# A nanobody against a Terasakiella anti-sigma factor antagonist

The starting design is a 122-residue nanobody that meets its target, an anti-sigma factor antagonist from Terasakiella, with all three CDRs and part of its framework. Every structure and change in binding described here is a computational prediction, with no experimental observation behind it.

Target sequence: MDISVREQGDECIVYISGKISFLDHDLFKEMIENMASSKAKTCILDLFDCTQLDSAGLGFFMHAHESFKQHEIELHVRNAHDHVERLLNIARFKDFMSINQLPAEEHLKHF

Starting nanobody: QVQLVESGGGLVQAGGSLRLSCAASGRTVSDYDVGWFRQAPGKERDIVAAIYRGEDIGYYADSVKGRFTISRDNAKNTVYLQMNSLKPEDTAVYYCNAKRQSARTGILDDSWGQGTQVTVSS

Backbone model:
């Protein structure tokens, strides 16, 4: 997994590429901790270049959700597709996370 | 970087329609988030519509919702803005913008076209 961050004011867009697996635990945890200690009010996880997600990766997204909620950071996932989108749907993550569900005004604001 | 060329602008009567094209070259447009912006004289450049890579759904500013449709044709490497029920306040230069940030390198490609004039007469 590769990660890069674009910061703009109180928002951060996190670009993720490749496979999210148990091997990425420390890198993903570091991203969560950095975001939680930042001045960010909004975190956008951009998964366009993310090709695979396993059960450990679902746990990372759950951890991000819980940590950002605690720190009053809005979490949105965008551009999830194919296998990654199907896995998030099967796991019912849309029931508690914004996954490809960012309101229209927020999509334009965060472009 | 991707190169972008807008076309399809012109003069049209209120209530009319135009279709703008944003033709991409050098890169595959479906790898980019693409937005349509407009700038009227004396105003800031404002986003009116966007289509994200990995999605087929467009997002719209309230001022154009229900009248404008953004779409992508991957075979033609082109993004369109269909503008219906045009109003005089839609008069502007329309620009397309393509954005992509590499997760690996952190490099942002943030490319703009030259713009196409749309004039809506009453």
């Amino acid at each position: 997994m590769d990660i890069s961050v674009r910061e703009q004011g109180d928002e951060c867009i996190v670009y993720i590429s490749g496979k999210i697996s148990f091997l990425d635990h420390d890198l993903f945890k570091e991203m969560i901790e950095n975001m939680a200690s930042s001045k960010a009010k909004t975190c956008i996880l951009d998964l366009f270049d993310c090709t695979q997600l396993d059960s450990a990766g679902l746990g990372f997204f759950m951890h991000a959700h819980e940590s950002f909620k605690q720190h009053e950071i809005e979490l949105h996932v965008r551009n999830a597709h194919d296998h990654v989108e199907r896995l998030l749907n099967i796991a019912r993550f849309k029931d508690f996370m914004s996954i490809n569900q960012l309101p229209a005004e927020e999509h334009l604001k965060h472009f | 970087q991707v190169q972008l060329v807008e076309s399809g602008g012109g003069l049209v009567q209120a209530g009319g329609s135009l279709r703008l094209s944003c033709a991409a070259s050098g890169r595959t447009v479906s790898d980019y988030d693409v937005g349509w912006f407009r700038q009227a004289p004396g105003k800031e450049r404002d986003i009116v519509a966007a289509i994200y890579r990995g999605e087929d759904i467009g997002y719209y500013a309230d001022s154009v919702k229900g009248r404008f449709t953004i779409s992508r044709d991957n075979a033609k490497n082109t993004v369109y803005l269909q503008m219906n029920s045009l109003k005089p306040e839609d008069t502007a230069v329309y620009y397309c913008n393509a954005k992509r940030q590499s997760a690996r390198t952190g490099i942002l490609d943030d490319s703009w076209g030259q713009g196409t004039q749309v004039t809506v007469s009453s």

Numbering is sequential along each chain, not by an antibody scheme. The target's terminal Phe111 nestles among nanobody residues Asp33, Phe37, Ile47, Ala50, Tyr52, Asn97 and Lys99. Nearby, Tyr52 and Tyr59 of CDR2 meet the target's helical His107, while nanobody Asp33 and Arg53 form salt bridges with target Arg78 and Asp46, respectively. CDR3 residues 101 to 104 lie across the target's strands, around Asp2, Ser4 and Tyr15.

Each candidate is compared with the baseline, the best design up to that point, and only an edit that comes out ahead is carried forward.

## CDR3 near the target's Arg6

The first candidate, Leu108→Tyr in CDR3, is predicted to be damaging. The leucine only grazes target Arg6, and with tyrosine the complex cannot be modelled reliably. A larger, rigid side chain may be hard to accommodate, though so light a contact explains little.

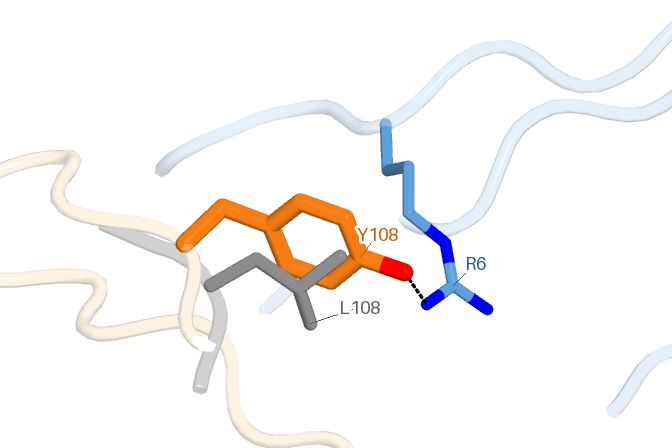
Leu108→Tyr beside target Arg6, with the old side chain in gray, the new one in orange and target residues in blue. Throughout, dashed lines are the polar contacts of just the one model drawn; the discussion ignores those that don't recur across predictions.

Lys99→Gly, also in CDR3, comes out far behind in the prediction. The lysine sits close to the like charge of target Arg6, but it also rests against target Phe111. Glycine leaves no dependable binding mode, which suggests that losing this packing and loosening the backbone cost more than relieving the repulsion gains.

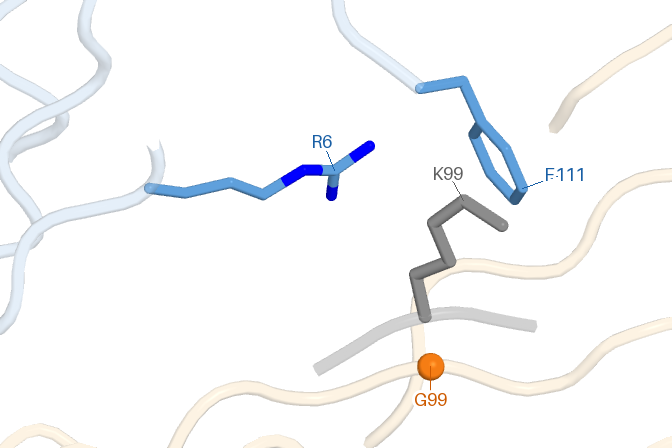
Lys99→Gly with target Arg6 and Phe111.

## The CDR2 turn and the CDR3 loop

In CDR2, Glu55→Asp is predicted to be advantageous and enters the baseline. Glutamate brushes target Asn79 and Asn100, whereas the shorter aspartate keeps the charge and brushes only Asn100. Elsewhere, nanobody Leu108 settles more firmly against target Arg6. The local contacts do not account for the gain, which may reflect a small adjustment of the loop or the pose.

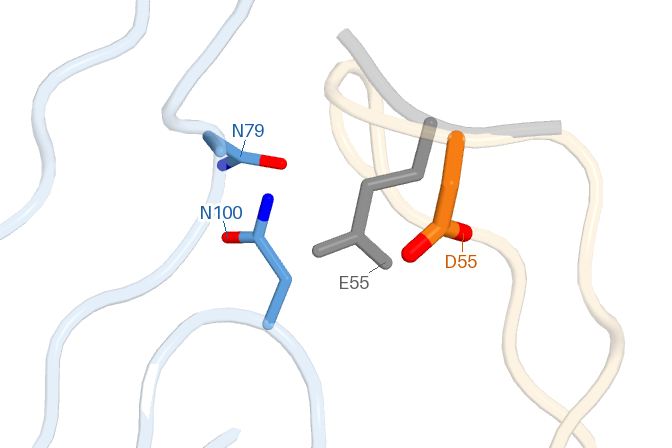
Glu55→Asp near target Asn79 and Asn100.

Gly106→Phe in CDR3 falls well behind in the prediction. Glycine makes only glancing contact with target Ser4, and the phenylalanine version yields no trustworthy complex. The loop probably needs either the free space or the backbone freedom that glycine provides.

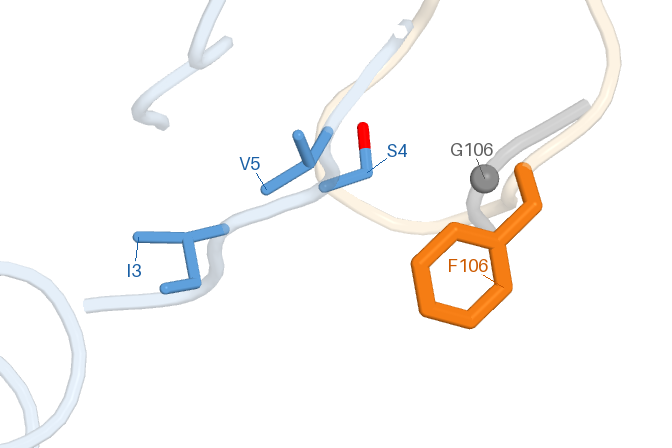
Gly106→Phe beside target Ile3, Ser4 and Val5.

Back in CDR2, Gly54→Leu is predicted to be severely damaging. The glycine backbone hydrogen-bonds to target Asn79, and with leucine the model finds no convincing arrangement. Glycine can adopt turn geometries that are costly for other residues, so the edit may distort the loop.

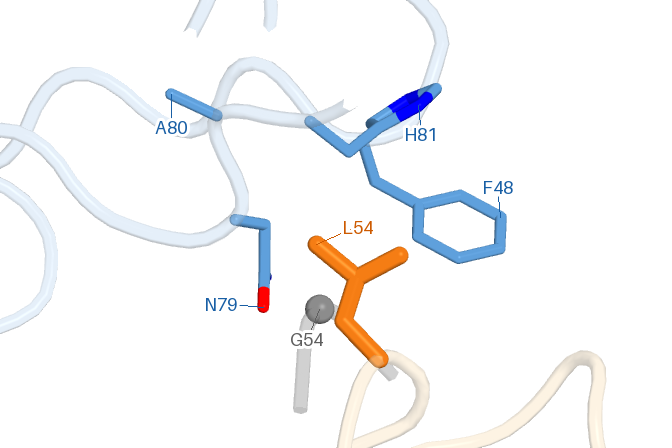
Gly54→Leu with target Phe48, Asn79, Ala80 and His81.

## CDR1 and CDR2 around the target's Phe48, Arg78 and Asn79

The CDR2 edit Tyr52→Phe comes out behind in the prediction. Both rings lie against target Arg78, His107 and Phe111, but only tyrosine can hydrogen-bond to the His107 backbone. Hydrogen bonds from nanobody Asp33, Arg53 and Gly54 to target Asn79 also disappear. Since the ring's contacts survive, the missing hydroxyl bond is the simplest explanation.

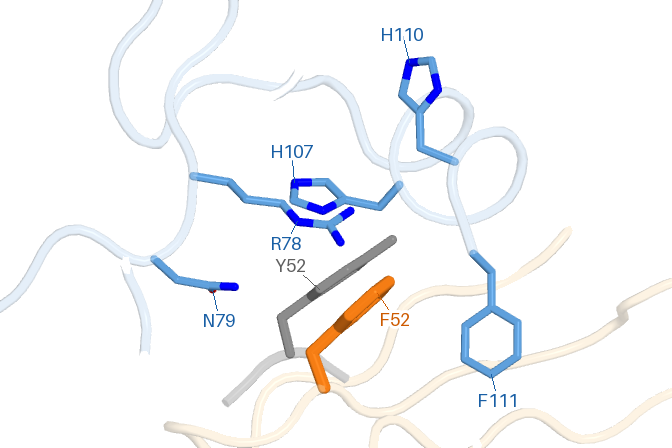
Tyr52→Phe among target Arg78, Asn79, His107, His110 and Phe111.

Asp31→Glu in CDR1 comes out ahead in the prediction and joins Asp55 in the baseline. Aspartate hardly reaches target Phe48, while glutamate, a methylene longer, rests against it. That extra reach plausibly supplies the gain. The same hydrogen bonds to target Asn79 vanish here as in the previous candidate, so they appear to be dispensable.

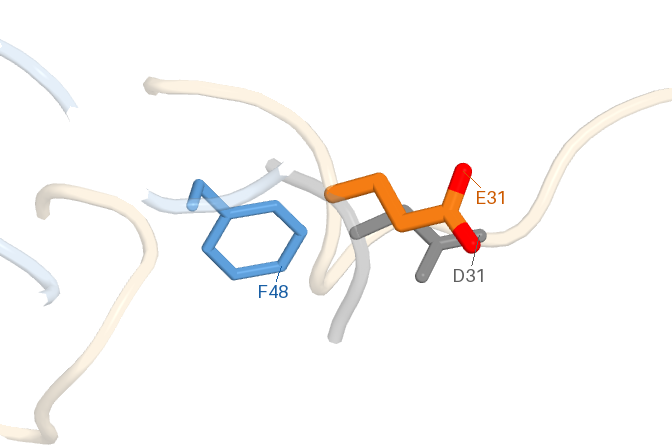
Asp31→Glu beside target Phe48.

With Gly54→Lys, the prediction is a large step backward. In this baseline the glycine only skims target Phe48 and Asn79. Lysine lies against Asn79 and Ala80 and restores a backbone hydrogen bond to Asn79, but in CDR3, Gln101 and Ala103 lose their bonds to the backbone of target Val5 and Ile3. Taken with the leucine result, this suggests that a bulky residue at 54 upsets the wider fit, even when it adds local contacts.

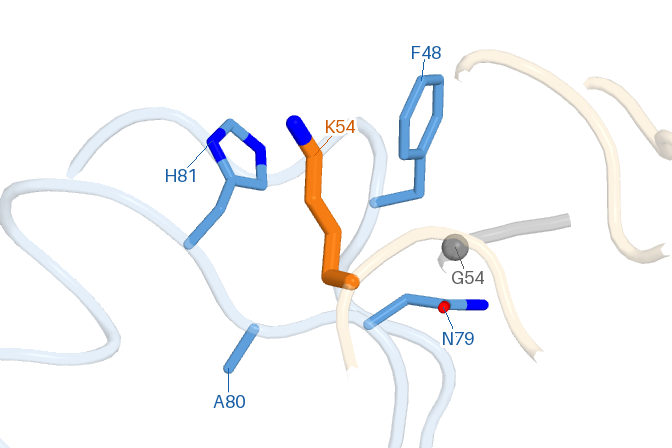
Gly54→Lys with target Phe48, Asn79, Ala80 and His81.

Asp33→Gly in CDR1 is predicted to be highly damaging. The aspartate pairs with target Arg78 and also borders Phe111. Glycine can do neither, and the nanobody can no longer be placed with confidence. Lost charge, lost packing and added flexibility could all contribute.

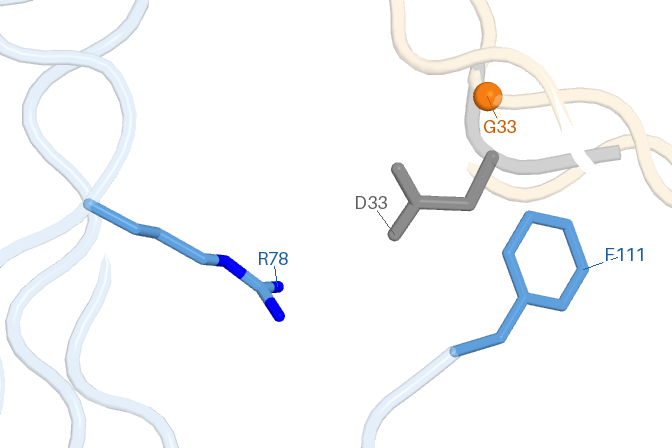
Asp33→Gly with target Arg78 and Phe111.

The next candidate, Arg53→Ser in CDR2, also lands far behind in the prediction. Arginine suits this patch, with its charged tip bridging to target Asp46 and its long side chain lying against Phe48. Serine gives no reliable complex, probably because it has neither the charge nor the reach.

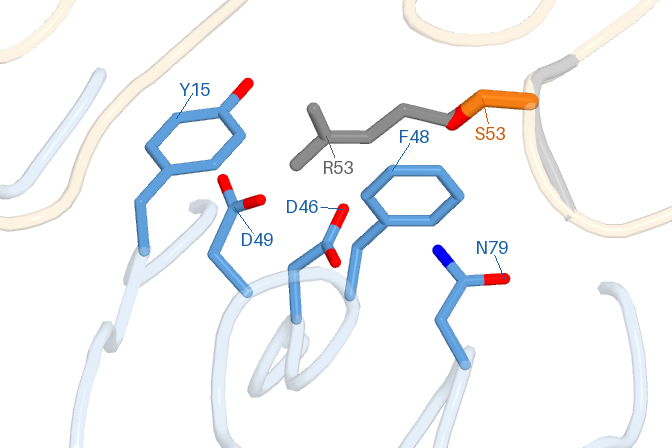
Arg53→Ser, with the variant laid onto the earlier design's pose, near target Tyr15, Asp46, Phe48, Asp49 and Asn79.

## CDR3 along the target's strands

Leu108→Phe is predicted to be strongly damaging. The ring contacts target Arg6, as leucine now does, and nanobody Tyr59 gains contact with target Ala104. However, Glu31 leaves target Phe48, and Gln101 and Ala103 lose their bonds to the backbone of target Val5 and Ile3. The ring seems to keep its local contact at the expense of the nanobody's overall seating.

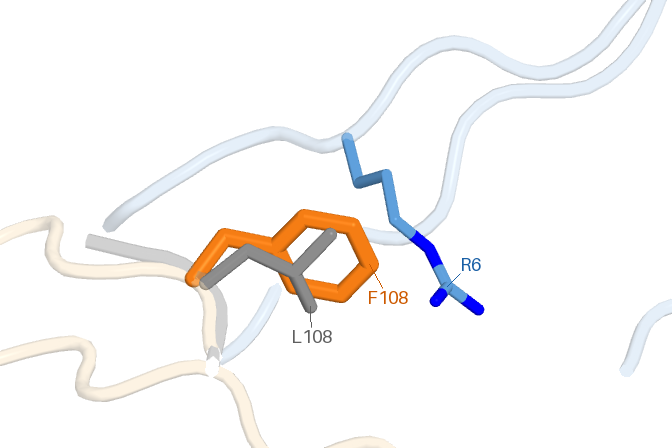
Leu108→Phe against target Arg6.

At the same position, Leu108→Gln comes out a long way behind in the prediction. Glutamine gives up target Arg6 and merely grazes Ser4. Nanobody Gln101 gains contact with Ser4 and a hydrogen bond to Arg6, and Tyr59 reaches target Ala104. Against that, Glu31 loses target Phe48, Arg100 its salt bridge to target Asp49, and Ser102 its backbone bond to Ser4. With two aromatics and a polar residue all faring worse, leucine's moderate size and nonpolar shape probably help position CDR3.

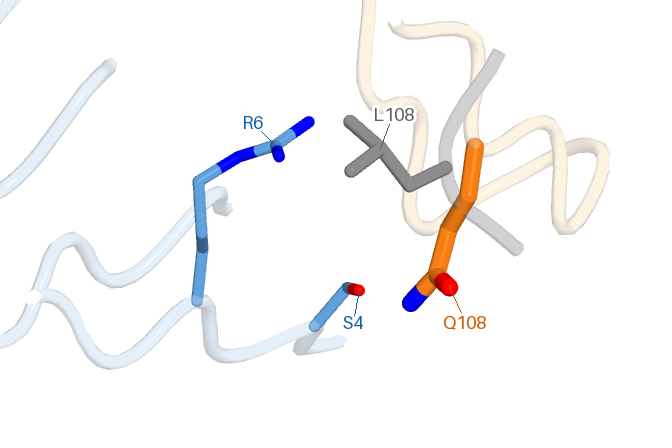
Leu108→Gln near target Ser4 and Arg6.

For Ala103→Ile, the predicted damage is large. Alanine tucks in among target Asp2, Tyr15, Ile16 and Ser17, and its backbone hydrogen-bonds to that of Ile3. No credible pose emerges with isoleucine, whose branched side chain is probably too big for a site where the two backbones come so close.

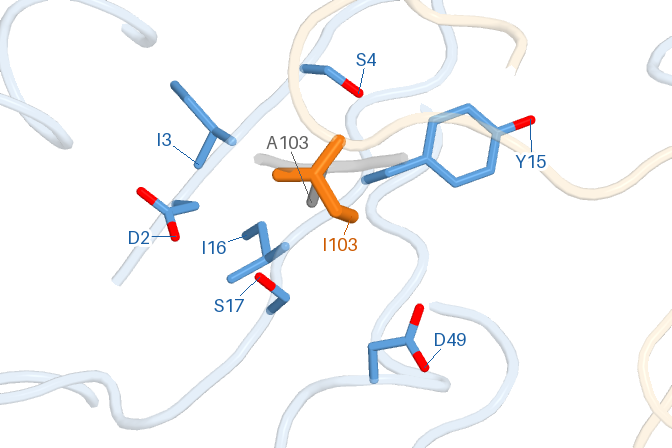
Ala103→Ile among target Asp2, Ile3, Ser4, Tyr15, Ile16, Ser17 and Asp49.

Ala103→Ser likewise trails the baseline by a wide margin in the prediction. Serine adds only a hydroxyl, yet this complex cannot be modelled reliably either. Bulk alone is therefore an incomplete explanation, and the site may also penalize a polar group enclosed without a good partner.

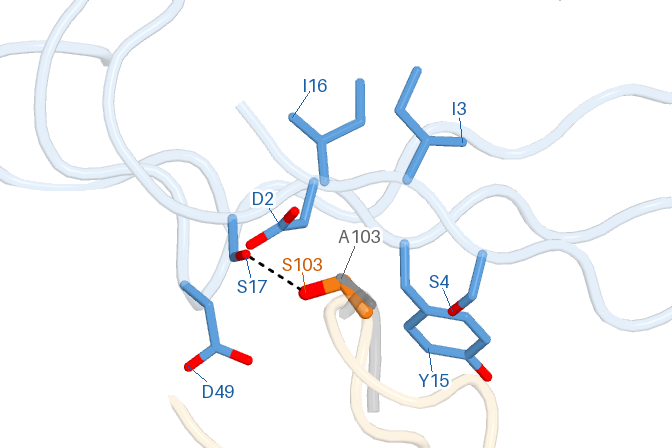
Ala103→Ser among target Asp2, Ile3, Ser4, Tyr15, Ile16, Ser17 and Asp49.

## The target's C-terminal helix and its strands

Tyr59→Phe in CDR2 is predicted to be advantageous and is carried forward with Glu31 and Asp55. In the baseline, the tyrosine lies against target Leu102, His107 and Leu108, and no longer makes its starting hydrogen bond to His107. Phenylalanine keeps those neighbours and adds Pro103, while nanobody Arg53 gains a salt bridge to target Asp49. Unlike the hydroxyl at 52, this one has no bond to the target to lose, and a plain ring seems better suited to the largely nonpolar patch.

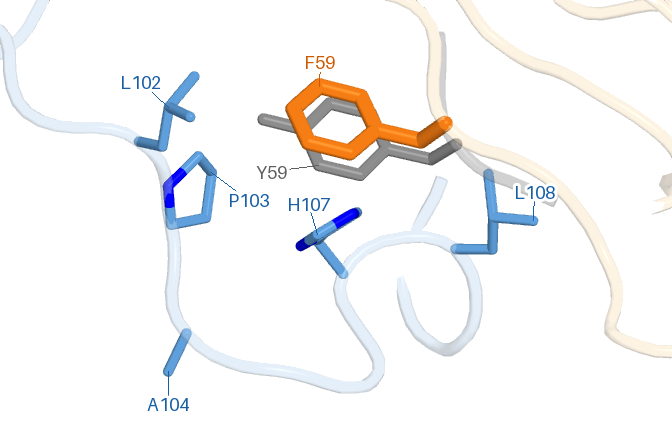
Tyr59→Phe with target Leu102, Pro103, Ala104, His107 and Leu108.

Ala103→His in CDR3 comes out far behind in the prediction. Alanine still occupies its niche by target Tyr15, now with backbone bonds to both Ile3 and Ser4. Histidine, which is larger and more polar, leaves the pose unresolved. All three replacements are consistent with a site that has room for a methyl group and little else.

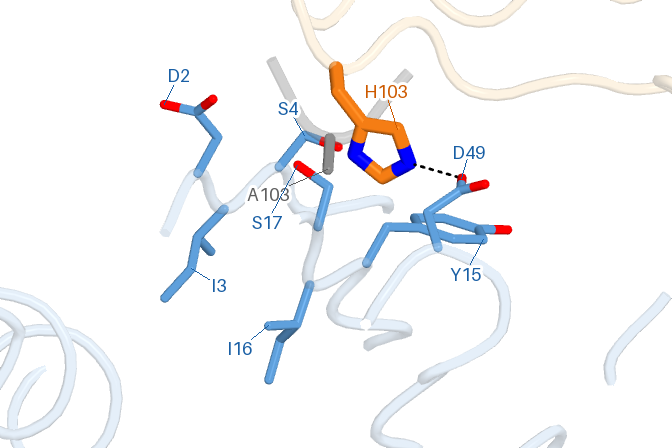
Ala103→His among target Asp2, Ile3, Ser4, Tyr15, Ile16, Ser17 and Asp49.

The prediction for Tyr52→Thr in CDR2 is heavily damaging. Threonine touches target His107 but loses both the bond to its backbone and the contact with Phe111. Nanobody Ile57 and Phe59 come away from target Leu102, and new contacts from Arg53 to target Asn79 and from Phe59 to target Ala104 do not compensate. Together with the milder loss for phenylalanine, this suggests that the ring both packs and holds the hydroxyl within reach of its partner.

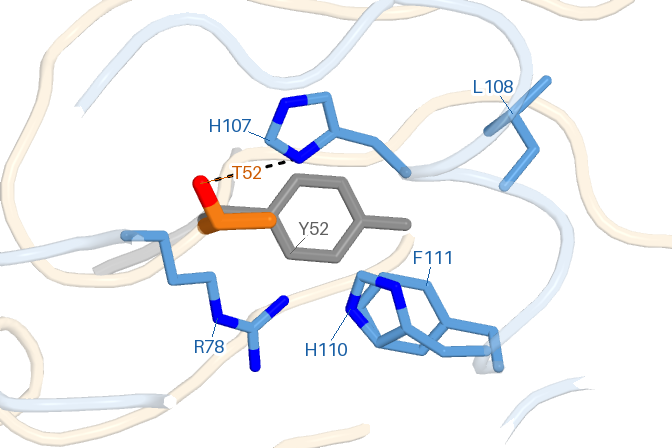
Tyr52→Thr with target Arg78, His107, Leu108, His110 and Phe111.

Gln101→Phe in CDR3 is predicted to be very damaging. Glutamine hydrogen-bonds to target Ser4 and the Val5 backbone while resting against Arg6 and Tyr15. With phenylalanine, no well-defined complex is found. A ring cannot replace the amide's hydrogen bonding, and it may also crowd the strand.

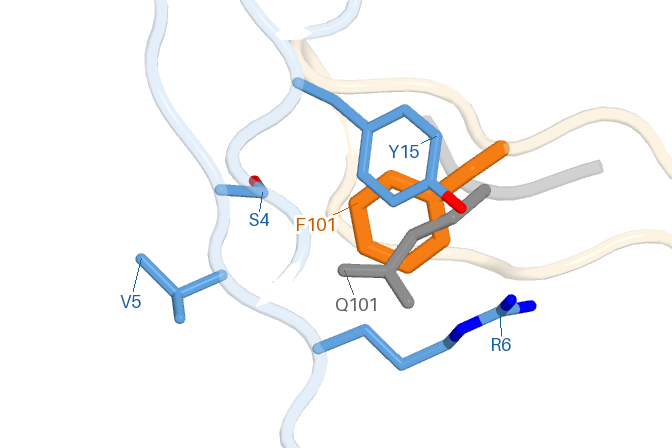
Gln101→Phe with target Ser4, Val5, Arg6 and Tyr15.

## What this target wants

The best design carries three conservative edits, Asp31→Glu, Glu55→Asp and Tyr59→Phe. It comes out far ahead of the start in the prediction, with a confidently modelled interface.

Final nanobody: QVQLVESGGGLVQAGGSLRLSCAASGRTVSEYDVGWFRQAPGKERDIVAAIYRGDDIGFYADSVKGRFTISRDNAKNTVYLQMNSLKPEDTAVYYCNAKRQSARTGILDDSWGQGTQVTVSS

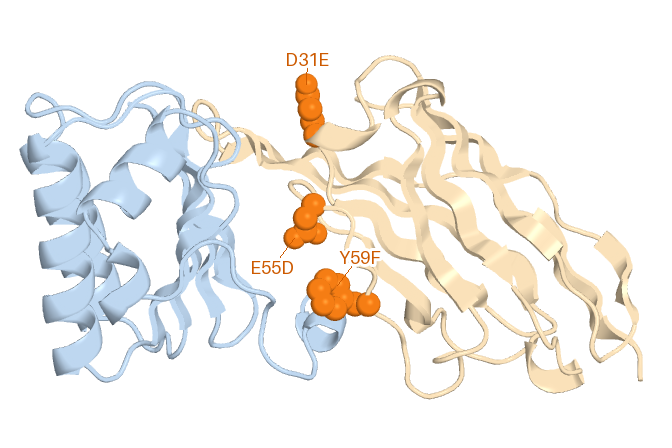
The final complex, with the target in pale blue, the nanobody in pale orange and the side chains that differ from the start as orange spheres.

At the target's C-terminal end, the predictions favor keeping Phe111 enclosed by nanobody Asp33, Phe37, Ile47, Ala50, Tyr52 and Lys99. Position 52 does best with tyrosine, whose hydroxyl reaches the target's His107 backbone, while 59 prefers phenylalanine against target Leu102, Pro103, His107 and Leu108.

Around target Phe48, they favor long side chains: glutamate at 31 for reach, and arginine at 53, which also pairs with target Asp46 and Asp49. Nanobody Arg100 bridges to Asp49 as well. Aspartate is preferred to glutamate at 55, for reasons the contacts leave unclear.

Along the target's strands, they favor a close-fitting CDR3, with a hydrogen-bonding glutamine at 101, alanine at 103 where the backbones pair, and leucine at 108 beside target Arg6.

The predictions argue against bulk in place of Gly54 or Gly106, anything larger or more polar at 103, aromatics at 101 or 108, glutamine at 108, and cutting back the side chains at 33, 52, 53 or 99. New local contacts appear to be a poor trade when they loosen CDR3's hold on the target's first strand.